The target is a bacterial PqqD family protein: MMKQDKYNFVLYIPEITHKQYRLNDEGKVILDLGLNPMKKLMGKLVNRQPISDIELDELSSSAWLNINGERSILDLARIQSEKTGDDIDESVRRIVQFIRYISKRGWIKFKGYKKN

The starting antibody Fv, with heavy (HC) and light (LC) chains each numbered sequentially: VH: QVQLQQSDAELVKPGASVKISCKASGYTKKMSGFHWAKQKPEQGLEWIGYILTSFGAAKYNEKFKGKATLTADKSSSTAYMQLNSLTSEDSAVYFCKRNEKDHWGQGTTLTVSS VL: DIQMTQSPASLSVSVGETVTITCRASENINNNLAWYQQKQGKSPQLLVYAASNLADGVPSRFSGSGSGTQYSLKINSLQSEDFGSYYCQHRAQFPVTFGGGTRLEIK

Predicted starting complex, target first:
Amino acid sequence: MMKQDKYNFVLYIPEITHKQYRLNDEGKVILDLGLNPMKKLMGKLVNRQPISDIELDELSSSAWLNINGERSILDLARIQSEKTGDDIDESVRRIVQFIRYISKRGWIKFKGYKKN
Amino acid sequence: QVQLQQSDAELVKPGASVKISCKASGYTKKMSGFHWAKQKPEQGLEWIGYILTSFGAAKYNEKFKGKATLTADKSSSTAYMQLNSLTSEDSAVYFCKRNEKDHWGQGTTLTVSS
Amino acid sequence: DIQMTQSPASLSVSVGETVTITCRASENINNNLAWYQQKQGKSPQLLVYAASNLADGVPSRFSGSGSGTQYSLKINSLQSEDFGSYYCQHRAQFPVTFGGGTRLEIK
């Protein structure tokens, strides 16, 4: 077999671990990154305020809010495809890209995978 | 200004279900949703959940999972909250609200009596 | 979940006095705190958002302050129309929980 992992990544079920998020007045998700000692130190060294939050765009915000520890990545893509009218393959690509982005930053974990 | 009009007071029997509506009128932003809160007589406010109208994404207070179901109809700018398996503990005023600076709905009184 | 401890639970004061109501969060909420006033039989109304910003139309005798886990609402020169209940609410994460409330009674 080309790959030992039988699990297709889109069948994985994400769960939010970064609970420090809020909504702005437009319903977009604001992720609060906080300030740790290293970020504060680097801000002082370059005489700039460190980045303390990130606003997600509309599609990313809806994807984030649809993460509930029960929906797979594919479920998230189907929801987005239905609402945008985009082809499912395009929605899968966008959702996978988003999930990898937030996973790399440690803002989600995977509970397992969804069997048919 | 955004106005929130909630459905009328309900008097229902234990074990029944009820669906409360909250209609937004006036200017509304496309990416918006509705919060819901419960207030029992002579008691404080309790957050139930939030629903994003355009994508149906909902977040619930764990206490209300299974009790409340949030839905929305973007075309009518209306959010709905269904409460199931009603008991006297569900007798309360229920409020809807959009964004932090928007006014609250007027409240919907639910009375569950035998 | 972030717990909000609001005090006092009730307070009886005279018109013209200065009142302070406090909320303590169980963890840092980074000024993501709102204060609401609720008159009996009415919906809550926003007084303060983001810890210290007065909502439109709120009299200047109201002010919010604090940071981190400690927040206060101050009412200077209390007026008779200020009676009612007051609630803080954090919005730092879901669930967005309320403080237990403060009933303000005018003598």

Every structure and binding effect here is predicted by computer rather than measured.

Round 1 makes HC K29→G, S32→E, S54→K and A57→V. HC K29 rests on target E26 and HC A57 on target L65 and N66, while the serines graze target E26 and K83. The variant's predicted grip is about as tight as before, so the starting design stays. HC K54 forms a salt bridge with target E58, but HC K101 loses its bridge to target D25 and some packing disappears. Gains and losses may cancel.

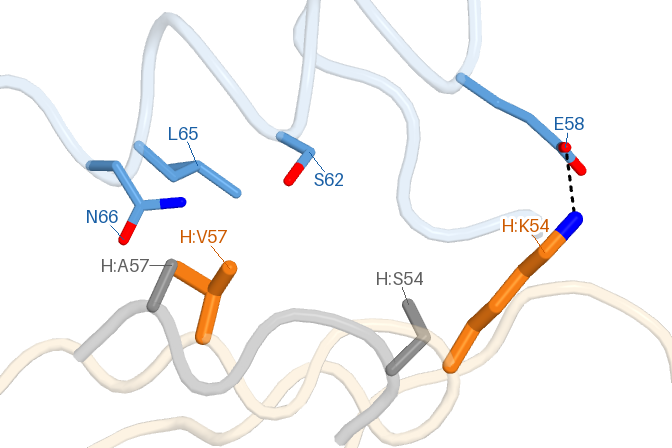
HC A57→V and S54→K, with old side chains gray, new ones orange, and target E58, S62, L65 and N66 blue. Here and below, any dashes link polar atoms that lie close in one sampled model; some don't hold up in repeat predictions, and the text doesn't count them.

Round 2 tries HC G56→H with LC R91→W and F94→M. The first two positions skim target N66 and R22 respectively, and LC F94 lies against target Y21 and L23. If these edits are made, binding is expected to be poorer, so they are dropped. HC H56 hydrogen-bonds to target K83 and LC M94 keeps both neighbors, while HC M31 leaves target G27. These contacts don't clearly explain the decline.

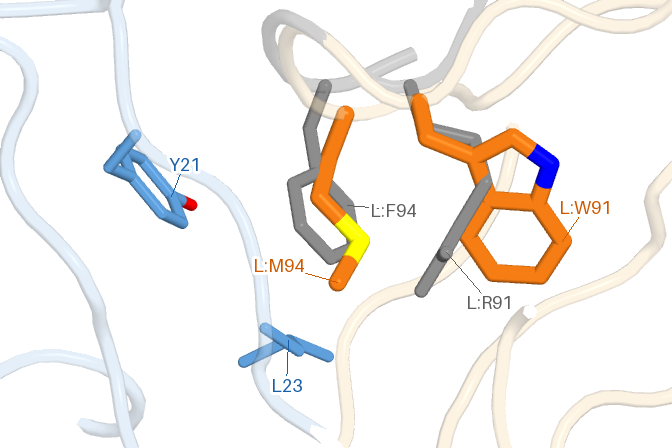
LC F94→M and R91→W beside target Y21 and L23.

Round 3 combines HC S54→Y, K59→T and E100→D with LC A92→V. Only HC K59 is closely engaged, leaning on target L65 and hydrogen-bonding to the backbone of target I67. With these edits, modelled association deteriorates sharply, and none is kept. No reliable binding arrangement emerges, so blaming the lost lysine is only a guess.

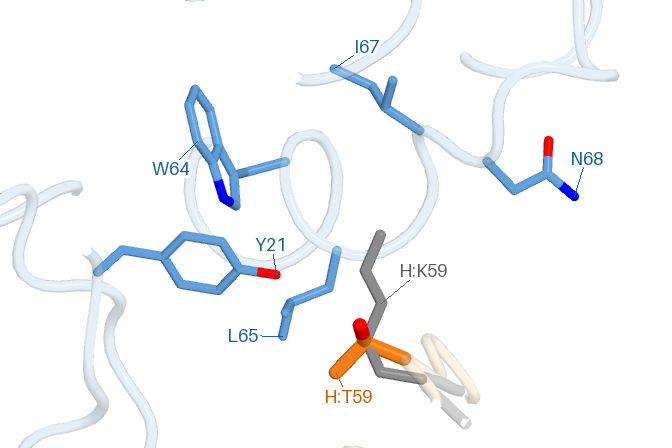
HC K59→T with target Y21, W64, L65, I67 and N68.

Round 4 pairs HC S54→R, where serine brushes target K83, with LC F94→L, where the ring meets target Y21 and L23. The predicted effect is stronger binding, and this becomes the running best. HC R54 makes a salt bridge with target E58, and LC L94 retains target Y21. Nearby, HC L52 gains target G27 and HC F55 gains target E58, though other contacts go, including the HC K101 bridge. Pairing a positive charge with the helix's glutamate plausibly helps, but the leucine may contribute too.

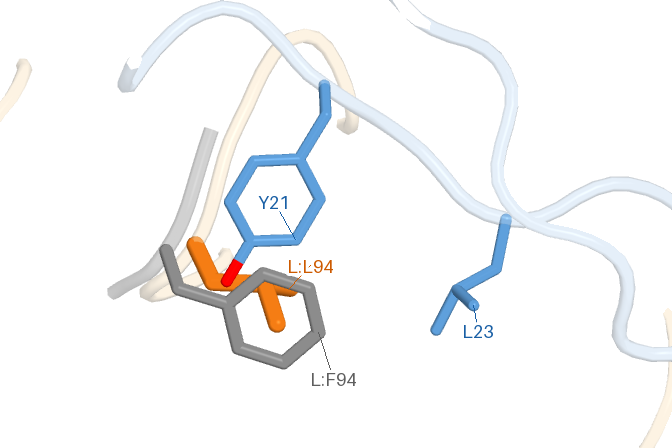
LC F94→L next to target Y21 and L23.

Round 5 makes HC R54→N and F55→Y with LC N30→R and L94→I. Beforehand, HC R54 bridges to target E58, HC F55 covers target E58, L59, S62 and K83, LC N30 hydrogen-bonds to target D32, and LC L94 meets target Y21. The variant's computed grip is looser, so the running best stands. The tyrosine and isoleucine keep their predecessors' partners, and LC R30 bridges to target D32 and D53. Those new bridges may not make up for losing the one to target E58.

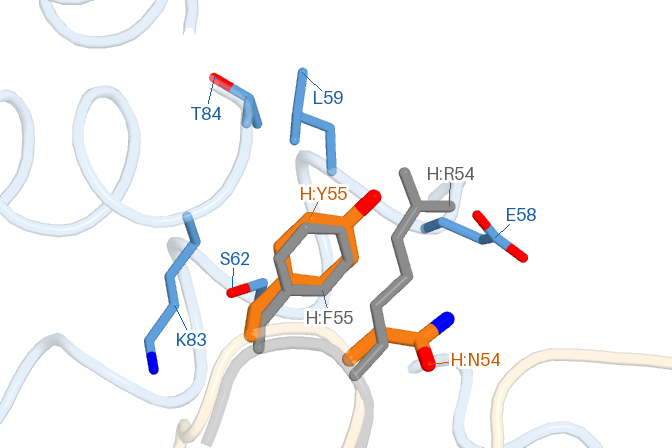
HC F55→Y and R54→N along target E58, L59, S62, K83 and T84.

Round 6 tests HC F55→V and N99→Q. The phenylalanine sits on that same helical patch, and the asparagine hydrogen-bonds to the backbone of target D25. If both edits are made, predicted binding is far poorer, and they are discarded. The binder shifts, leaving HC V55 near target V10 and HC Q99 against target R78. Valine may be too short for the original patch, or glutamine too long for the backbone bond.

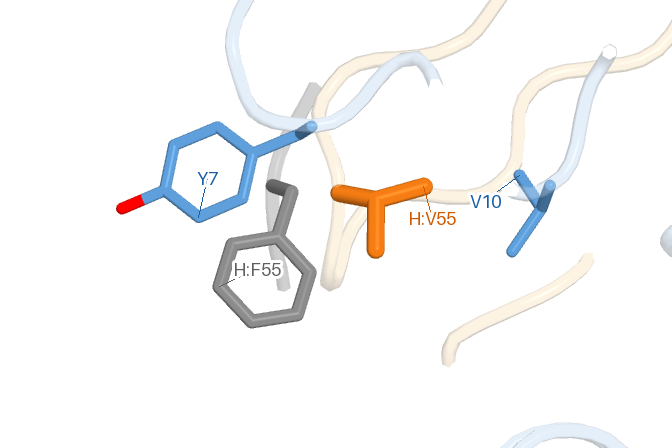
HC F55→V near target Y7 and V10, with the old binder laid onto the new pose.

Round 7 brings HC F55→L and E100→L with LC R91→Q. HC F55 lies over the patch around target S62, HC E100 grazes target D25, and LC R91 hydrogen-bonds to the backbone of target L23. With these edits, modelled association improves, and all three join the running best. HC L55 holds target E58 and S62, while the other two make only glancing contact. Leucine seems sufficient for the patch, and removing a negative charge near target D25 may ease repulsion.

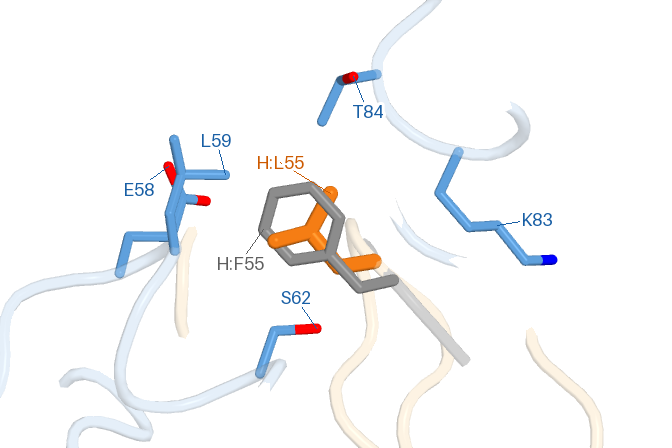
HC F55→L with target E58, L59, S62, K83 and T84.

Round 8 makes HC S32→L and LC A92→G. The serine skims target D25, E26 and G27, and the alanine shares a backbone hydrogen bond with target Y21. The expected effect is weaker binding, so the pair is set aside. HC L32 finds no steady partner and the bond to target Y21 goes. Target G27 trades HC L52 packing for a hydrogen bond from HC Y50. Flexible glycine may loosen its loop while the leucine offers nothing in return.

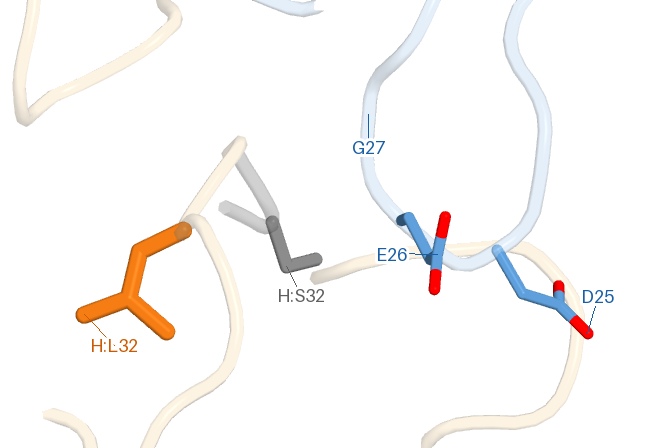
HC S32→L by target D25, E26 and G27.

Round 9 tries HC Y50→R and R54→F, replacing a ring that rests on target L23 and the salt-bridge partner of target E58. The variant's predicted grip is far looser, and the running best is unchanged. The binder docks differently, with HC R50 grazing target L74 and HC F54 against target Y7. Removing both a hydrophobic contact and a charge pair probably undermines the original site.

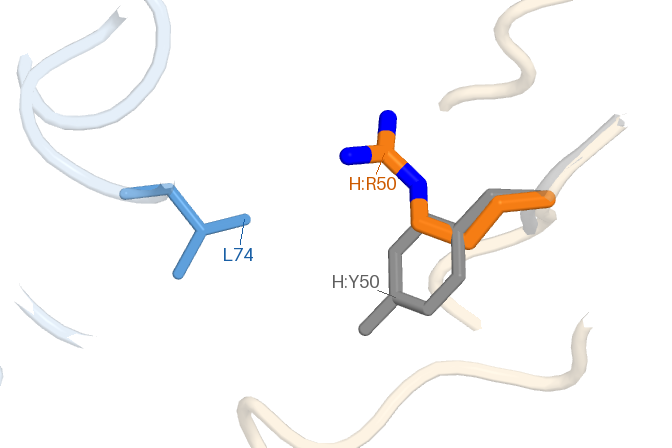
HC Y50→R near target L74, with the old binder overlaid on the new pose.

Round 10 combines HC K29→S, Y50→F and L55→Y. The lysine brushes target E26, the tyrosine meets target L23, and the leucine sits on target E58 and S62. If these edits are made, binding is predicted to be poorer, so none carries forward. HC S29 has no steady contact, but HC F50 adds target L65 and HC Y55 adds target L59 and T84. The broader packing leaves the decline unexplained.

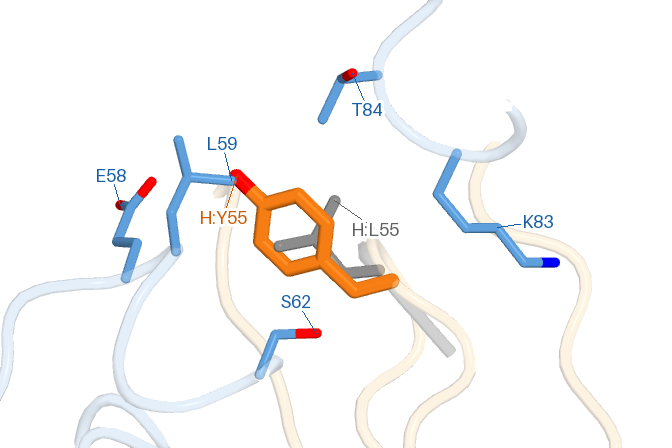
HC L55→Y among target E58, L59, S62, K83 and T84.

Round 11 makes HC L52→V and L100→I. The first leucine nestles among target G27, S62 and L65, and the second just reaches target D25. With these edits, computed association deteriorates greatly, and both leucines stay. The binder shifts, HC V52 only skims target G27 and L65, and HC I100 has no steady partner. Shortening HC 52 probably leaves a gap, although the isoleucine could share the blame.

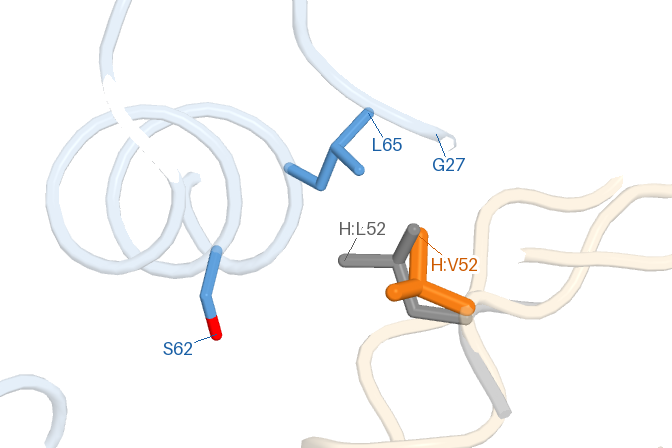
HC L52→V with target G27, S62 and L65.

Round 12 tests HC Y50→F and L55→H with LC L94→I. HC Y50 touches target L23, HC L55 target E58 and S62, and LC L94 target Y21. The predicted effect is much weaker binding, and the edits are dropped. HC H55 hydrogen-bonds to target E58 and the other edited positions keep their partners, but HC L52 and A57 both lose target S62. A polar ring may disturb the loop's fit, though the contacts hardly explain so large a drop.

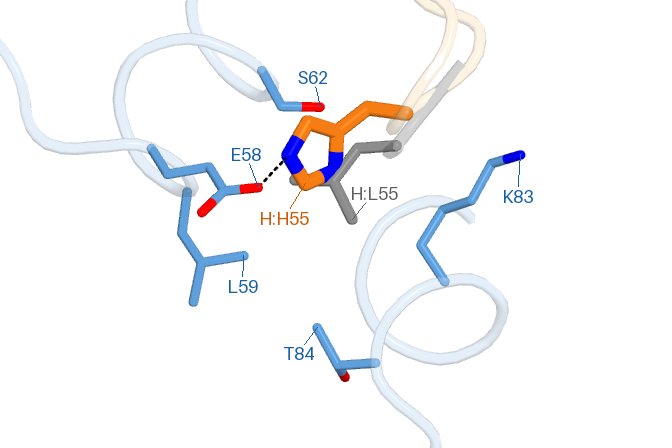
HC L55→H beside target E58, L59, S62, K83 and T84.

Round 13 brings HC L52→Y, L55→D and L100→I with LC A92→E. HC L52 and L55 both lean on target S62, HC L100 grazes target D25, and LC A92 bonds to the backbone of target Y21. The variant's modelled grip is far looser, so the running best stands. The binder settles elsewhere, with HC Y52 on target L74 and V92, HC D55 on target N8, and LC E92 bridging to target R71. Extra bulk at HC 52 and an acid facing target E58 could each disfavor the original site.

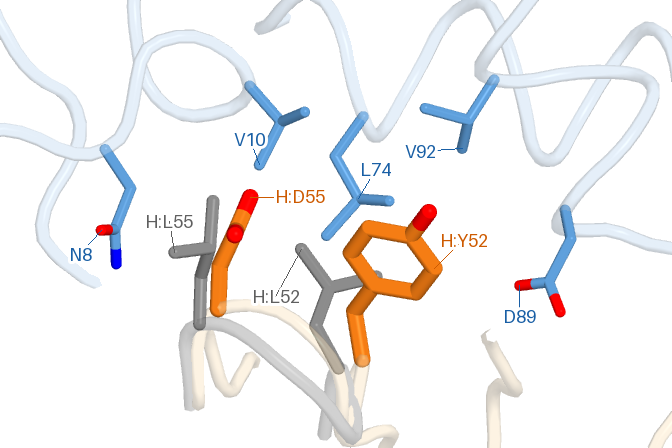
HC L52→Y and L55→D with target N8, V10, L74, D89 and V92, the old binder laid onto the new pose.

Round 14 makes HC K59→S with LC N32→G and L94→T. The lysine engages target L65 and I67, the asparagine brushes target R22 and D32, and the leucine rests on target Y21. If these edits are made, binding is expected to be far poorer, and none is kept. The binder relocates, with LC T94 hydrogen-bonding to target D75 and K114, and HC S59 skimming target L11 and L74. Short polar side chains probably cannot replace the lost packing.

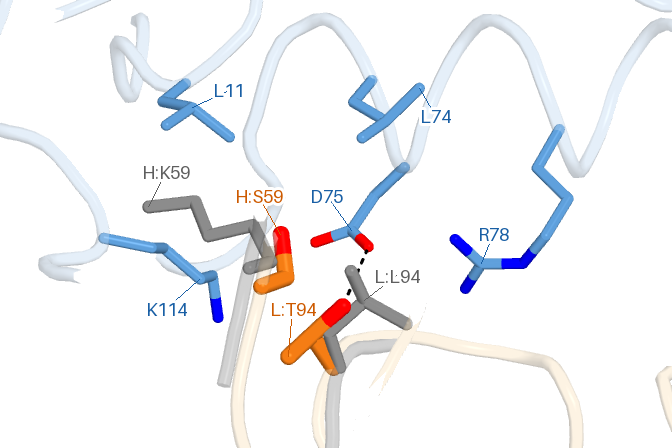
LC L94→T and HC K59→S with target L11, L74, D75, R78 and K114, the old binder overlaid on the new pose.

Round 15 combines HC M31→R, S32→L and F34→M with LC A92→G. HC M31 lies on target E26, G27 and E58, HC S32 grazes target D25 through G27, HC F34 has no steady contact, and LC A92 bonds to the backbone of target Y21. With these edits, predicted association improves, and all four are kept.

The binder shifts, and HC R31 only brushes target E26. HC L32 now hydrogen-bonds backbone to backbone with that glutamate and fits against target E26, K28 and E58. HC K30 gains target E26 and HC Y50 bonds to the backbone of target G27, while HC K59 and LC G92 lose their hydrogen bonds. Since HC S32→L and LC A92→G hurt this same parent in round 8, the difference lies with HC M31→R, F34→M or both. Perhaps the leucine takes over space vacated by HC M31.

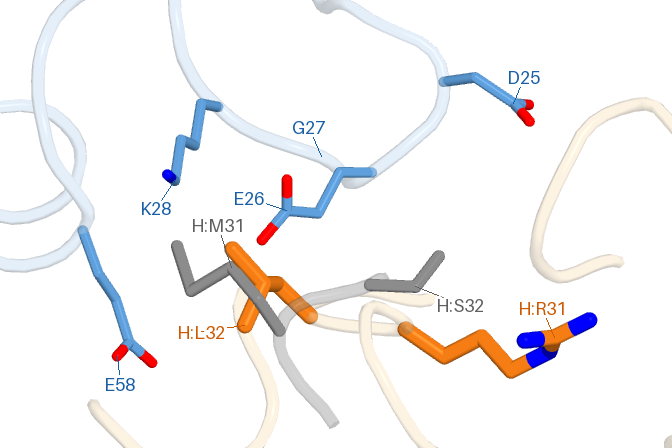
HC S32→L and M31→R with target D25, E26, G27, K28 and E58.

The overall best carries the edits of rounds 4, 7 and 15 and is predicted to bind far better than the start: VH: QVQLQQSDAELVKPGASVKISCKASGYTKKRLGMHWAKQKPEQGLEWIGYILTRLGAAKYNEKFKGKATLTADKSSSTAYMQLNSLTSEDSAVYFCKRNLKDHWGQGTTLTVSS VL: DIQMTQSPASLSVSVGETVTITCRASENINNNLAWYQQKQGKSPQLLVYAASNLADGVPSRFSGSGSGTQYSLKINSLQSEDFGSYYCQHQGQLPVTFGGGTRLEIK

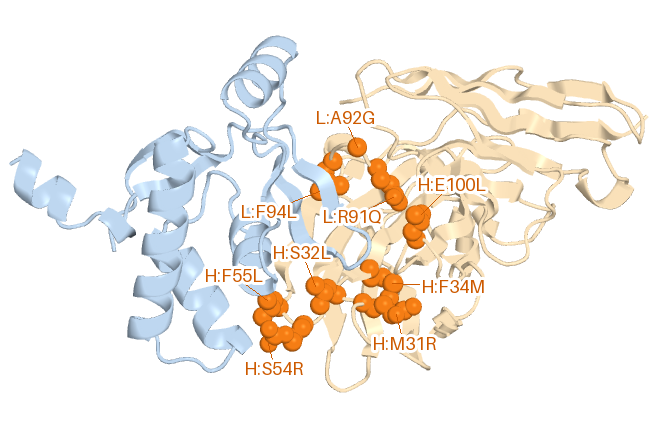
The final complex, with the target pale blue, the binder pale orange and side chains that differ from the start as orange spheres.

The predictions favor hydrophobic packing along the target helix from E58 to L65, with a positive charge beside it. That means leucines at HC 52 and 55, arginine at HC 54 to pair with target E58, and a long lysine at HC 59 against target L65. On the target's strands, they favor tyrosine at HC 50, which covers target L23 and bonds to target G27, and leucine at LC 94 against target Y21. Near the acidic target loop at D25 and E26, they favor uncharged HC N99 and L100, plus leucine at HC 32 when HC R31 and M34 accompany it.

They disfavor shrinking or enlarging HC 52, putting polar rings, acids or valine at HC 55, giving up the charge at HC 54, replacing HC Y50, shortening HC K59, and using isoleucine or threonine at LC 94. Because every round changes several residues together, each of these single-position preferences remains an inference.